Side-chain replacements in a nanobody directed at a HigA2-like protein

The starting design is a nanobody of 115 residues, modelled with its CDR3 loop lying along a helix of the target, a HigA2-like helix-turn-helix domain-containing protein. Every structure and binding outcome here comes from computation, not from experiment.

Target sequence: MASAVKKLKCGTSMERALNKRAADKVCDGVKKRLRNAIVAEIADKGYTNSEVCSMTCVPSSRVRELKEKQGDGFQLETLLRMAITLKLDVEMVAFWNHDVIKARVKIS

Starting nanobody sequence: QLQLVESGGGLVQAGGSMRLSCAASRNINDYRMGWHRQAPGKQRELVAKIDGGTTYYADSVKGRFTISRDNTKNTVYLQMNSLKVEDTAVYYCAALDLYTYDYYWGQGTQVTVSS

Residues are numbered sequentially along each chain, not by an antibody scheme. In CDR3, Tyr99 meets target Arg33, Thr100 and Asp102 hydrogen-bond to target Asn36, and Tyr101 spans the helix and the strand carrying target Ile107. Further along the helix, binder Tyr103 rests on target Ala40 and Ala43 and hydrogen-bonds to target Asp44. That aspartate also touches binder Leu46 and forms salt bridges with binder Arg32 and Lys49. Each mutant is made from, and compared with, the best design so far, called the incumbent.

For D102S, the model reports essentially unaltered binding. Binder Asp102 hydrogen-bonds to target Asn36 and pairs with target Lys69. The serine mutant cannot be placed reliably, but the tie suggests that these contacts bring little net benefit. Asp102 stays.

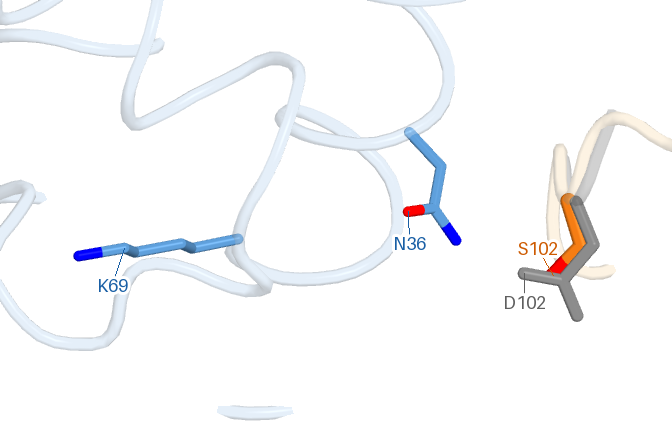
D102S beside target Asn36 and Lys69, with the old side chain gray, the new one orange and target residues blue. Throughout, dashed lines are the polar contacts of just the one model drawn; a bond that most other predictions lack is treated as absent in the text.

Predicted affinity for the Y101I mutant goes down. Binder Tyr101 lies against target Arg33, Asn36, Ala37 and Ile107, and hydrogen-bonds to the Ile107 backbone. The mutant's pose is uncertain, but a short, branched isoleucine probably cannot cover the same ground.

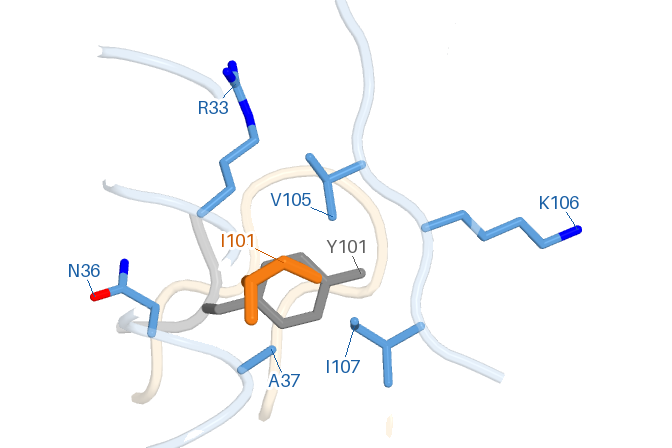
Y101I among target Arg33, Asn36, Ala37 and Ile107.

Binding after Y99P is computed to be weaker. Binder Tyr99 both leans on target Arg33 and hydrogen-bonds to it. Proline has no polar side chain and restricts the loop's backbone; without a dependable structure, either could be responsible.

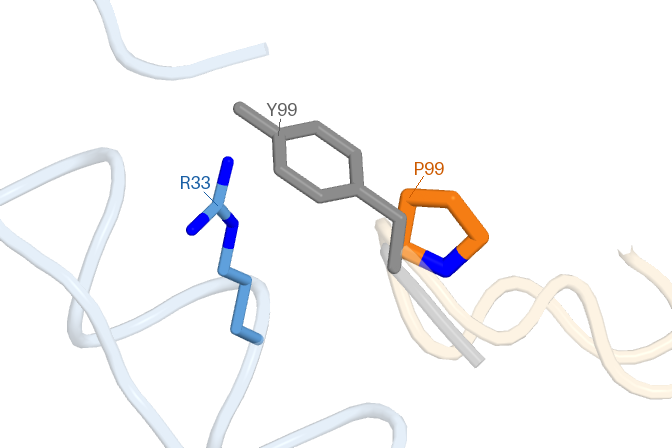
Y99P beside target Arg33.

Taken on its own, Y99F appears to disfavor modelled binding. Phenylalanine keeps the ring and lacks only the hydroxyl. Although its placement is unresolved, the loss suggests that target Arg33 prefers a polar partner.

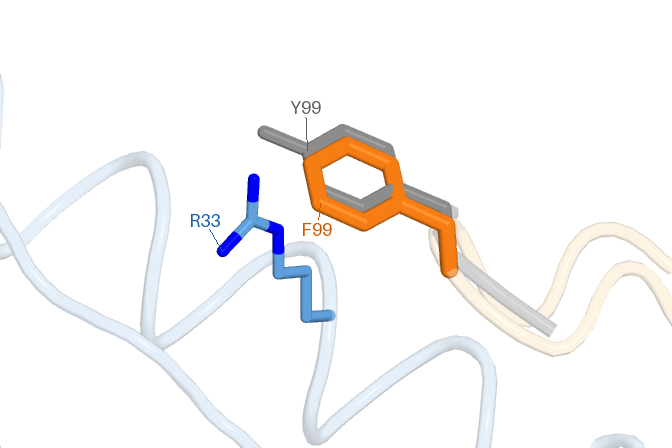
Y99F beside target Arg33.

If Y99D is tested, it is predicted to come out ahead of the incumbent. Binder Asp99 forms a salt bridge and a backbone hydrogen bond with target Arg33. A carboxylate facing the positive guanidinium group seems to be worth more than the ring it displaces. This mutant becomes the incumbent.

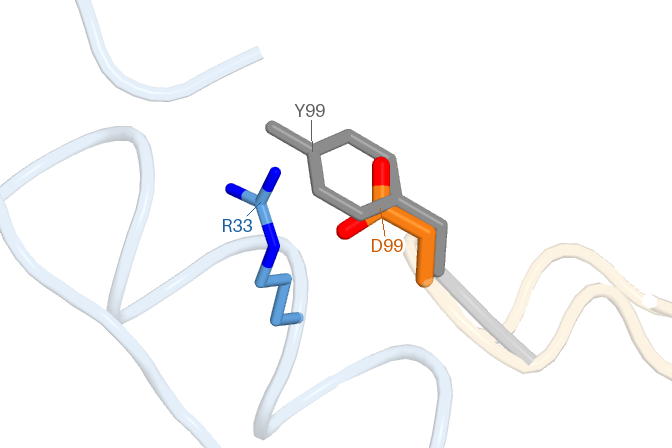
Y99D beside target Arg33.

For L96Q, the model reports impaired binding. Leu96, in CDR3, only grazes target Ala40, and glutamine brushes target Asn36, Ala37 and Ala40 just as lightly. Elsewhere, binder Arg32 trades its salt bridge with target Asp44 for a hydrogen bond to the target Ile107 backbone, and binder Tyr103 leaves target Ala43. The cost may therefore be indirect.

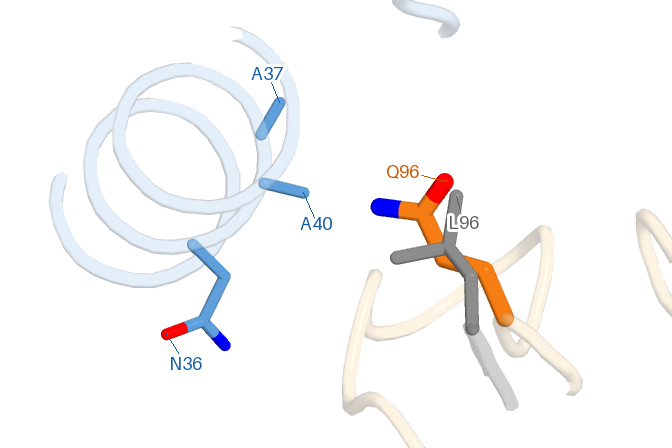
L96Q near target Asn36, Ala37 and Ala40.

Predicted affinity for the Y101F mutant drops sharply. Only the hydroxyl of binder Tyr101 is removed, yet no trustworthy pose emerges. The hydrogen bond to the backbone of target Ile107 is the likely casualty, and a bare ring appears unable to make up for it.

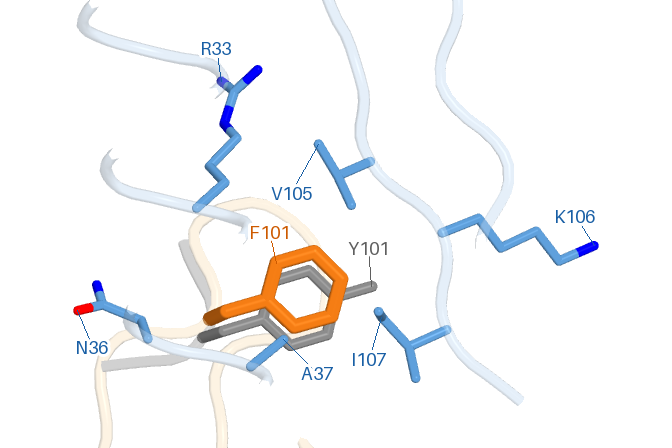
Y101F among target Arg33, Asn36, Ala37 and Ile107.

Binding after D99S is expected to be weaker. Serine can hydrogen-bond, but it is short and uncharged and cannot form the salt bridge with target Arg33. Its own contacts are uncertain, though the result points to charge as the advantage of aspartate.

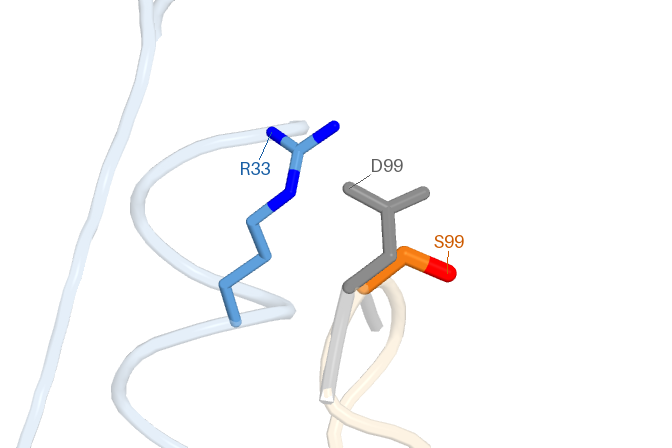
D99S beside target Arg33.

By itself, L96N appears to disfavor binding strongly in the model. The leucine's faint contact with target Ala40 does not explain so large a loss, and the mutant has no reliable pose. The leucine may help shape CDR3 in a way that a polar amide cannot.

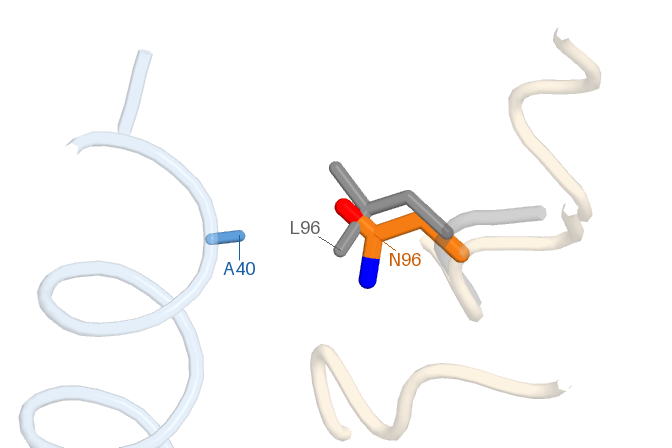
L96N near target Ala40.

Put to the test, D102K is expected to outperform the incumbent. In this background binder Asp102 has just its hydrogen bond to target Asn36, which lysine reduces to a glancing contact. Binder Tyr103 gains packing against target Asp44, while binder Lys49 loses its salt bridge there. These changes do not clearly explain the gain, but D102K is carried forward with Y99D.

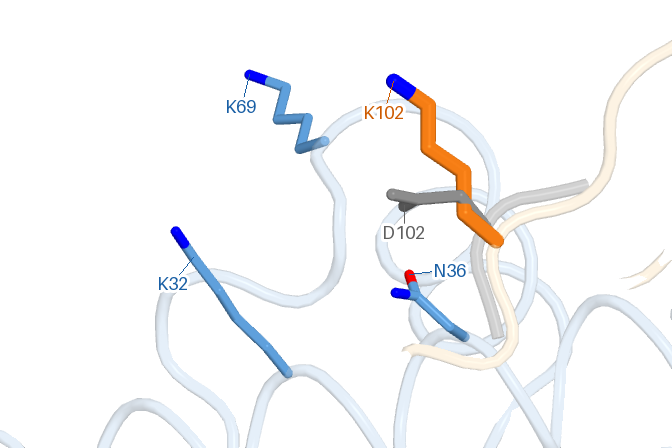
D102K near target Lys32, Asn36 and Lys69.

For L96Y, the model reports severely impaired binding. A bulky ring replaces the leucine that skims target Ala40, and the resulting complex is poorly defined. With both amides also losing, the position seems to need a nonpolar side chain of moderate size.

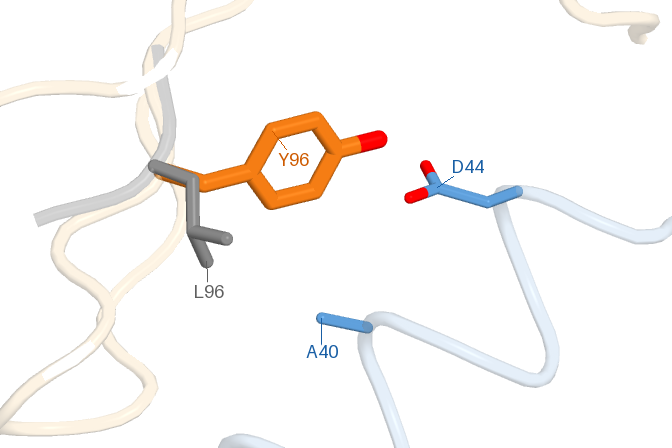
L96Y laid onto the earlier design's pose, near target Ala40 and Asp44.

Predicted affinity for the K102A mutant goes down. Lysine and alanine both make only slight contact with target Asn36, so direct contacts do not account for the difference. The lysine's length or charge may act indirectly, and it is retained.

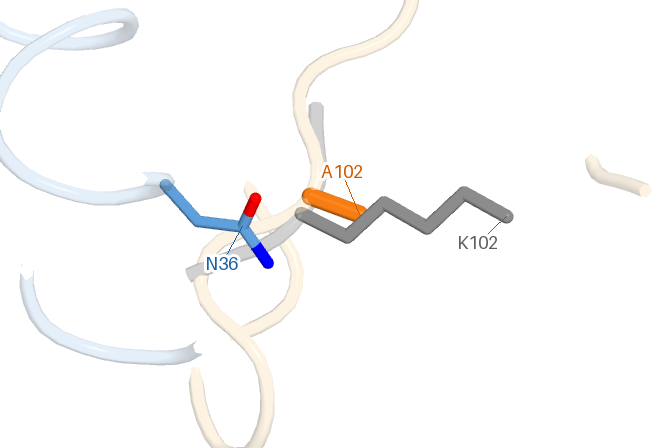
K102A near target Asn36.

Binding after Y101F, now made alongside binder Lys102, is computed to be far weaker. Again the mutant cannot be positioned with confidence. The same result in two backgrounds strengthens the inference that the tyrosine's hydroxyl anchors the loop to the backbone of target Ile107.

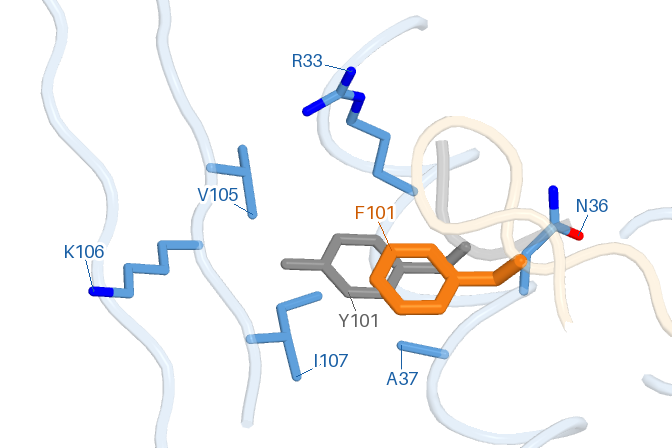
Y101F with target Arg33, Asn36, Ala37 and Val105 through Ile107.

Taken alone, R32K appears neutral for predicted binding. Binder Arg32, in CDR1, pairs with target Asp44, whereas lysine finds no lasting contact. Binder Lys49, in CDR2, regains its salt bridge to Asp44, so one positive group may stand in for another. The incumbent keeps Arg32.

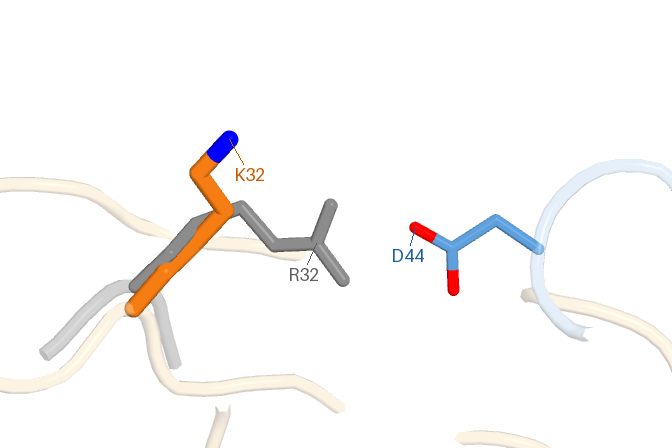
R32K beside target Asp44.

If Y101M is tested, it is predicted to fall far behind the incumbent. The nanobody adopts a different pose, with methionine against target Asn36, Val39 and Ala40. The tyrosine's contacts with target Arg33, Ala37 and Ile107 are gone, including the hydrogen bond. A flexible nonpolar chain apparently cannot hold the loop across both helix and strand.

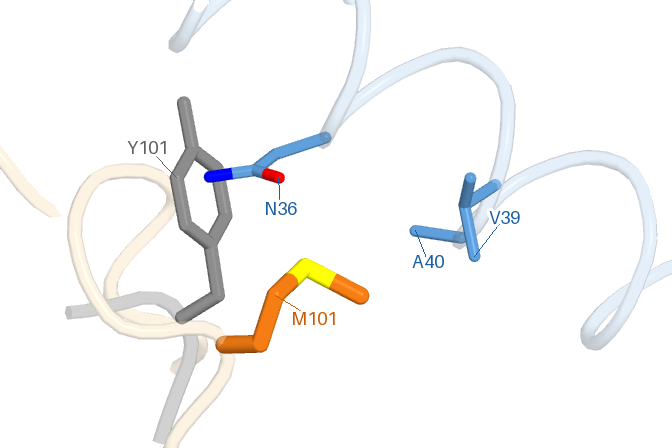
Y101M with the old binder laid onto the new pose, near target Asn36, Val39 and Ala40.

For T100N, the model reports poorer binding. The backbone hydrogen bond to target Asn36 survives, but the neighboring binder Asp99 loses its salt bridge with target Arg33. Threonine, branched close to the backbone, may help keep that neighbor oriented.

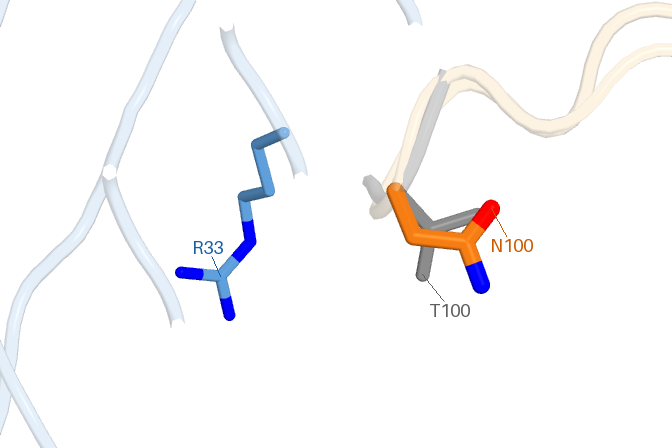
T100N near target Arg33.

Predicted affinity for the Y103L mutant rises sharply. Leucine keeps the contact with target Ala40 and gives up the tyrosine's packing and hydrogen bond at target Asp44. Binder Lys49 recovers its salt bridge to Asp44, and two framework residues join in, Gln43 against target Thr48 and Trp105 against target Ala43. The smaller side chain suits the alanine's methyl group and plausibly lets the nanobody settle closer. Y103L joins the incumbent.

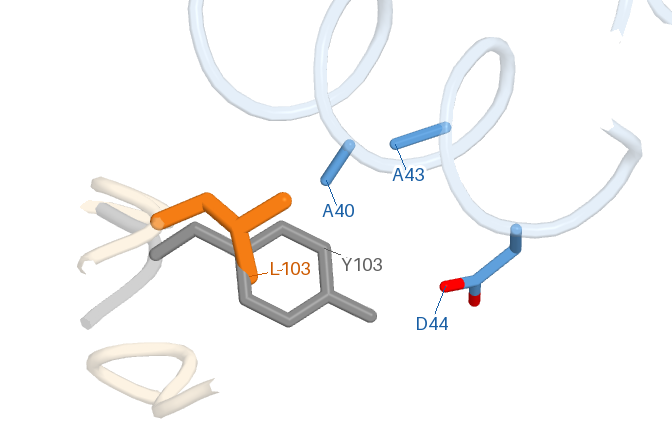
Y103L beside target Ala40, Ala43 and Asp44.

Binding after T100W is expected to be much weaker. Binder Thr100 contributes a backbone hydrogen bond with target Asn36. No convincing arrangement is found for the mutant, but a large indole may be hard to fit where the loop runs so close to the helix.

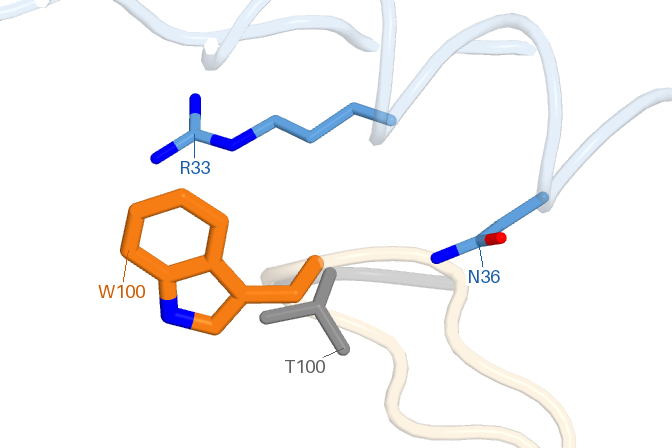
T100W near target Arg33 and Asn36.

On its own, Y101R appears to disfavor computed binding heavily. Binder Tyr101 now touches target Lys106 as well as its earlier partners. The mutant's geometry is uncertain, but arginine would remove the phenol ring and could bring a positive charge close to target Arg33 and Lys106.

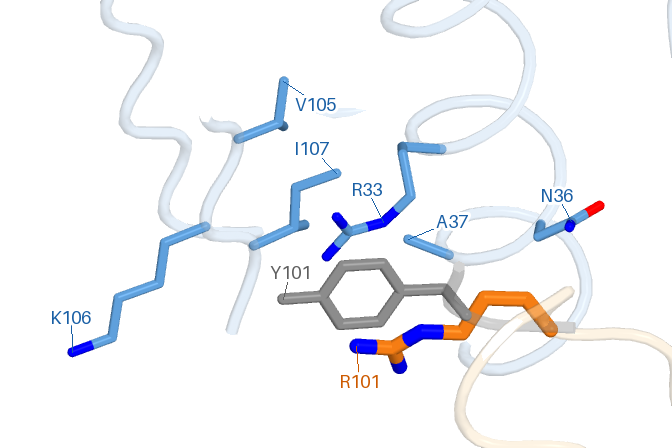
Y101R among target Arg33, Asn36, Ala37, Lys106 and Ile107.

The best design overall carries Y99D, D102K and Y103L. It is predicted to bind far better than the start, and its interface is modelled with confidence.

Final nanobody sequence: QLQLVESGGGLVQAGGSMRLSCAASRNINDYRMGWHRQAPGKQRELVAKIDGGTTYYADSVKGRFTISRDNTKNTVYLQMNSLKVEDTAVYYCAALDLDTYKLYWGQGTQVTVSS

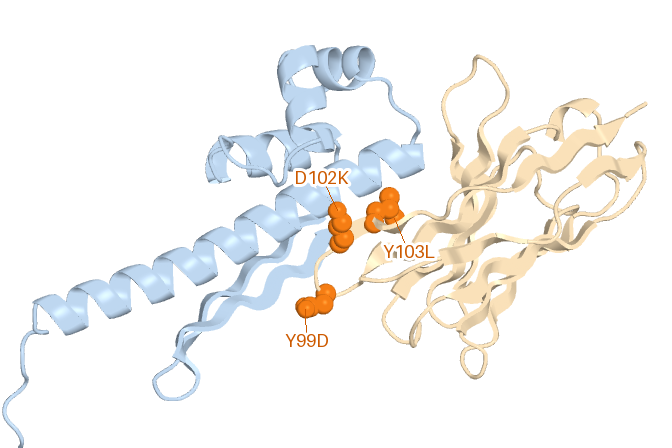
The final complex, with the target pale blue, the binder pale orange and the side chains that differ from the start as orange spheres.

The predictions favor a binder that matches the charges of the target's helix and fits closely over its alanines. Binder position 99 does best with aspartate opposite target Arg33. Position 101 needs tyrosine, whose ring spans helix and strand and whose hydroxyl appears to reach the backbone of target Ile107. Leucine is preferred to tyrosine at 103, over target Ala40, with framework Gln43 and Trp105 extending the interface. Target Asp44 is met by binder Leu46 and the positive side chains of binder Arg32 and Lys49.

In supporting roles, the predictions favor binder Leu96, Thr100 and Lys102, although their direct contacts say little about why. They argue against amides or a bulky ring at 96, uncharged residues at 99, asparagine or tryptophan at 100, and alanine at 102. Every replacement tried at 101 lowers predicted binding, even the removal of a single hydroxyl.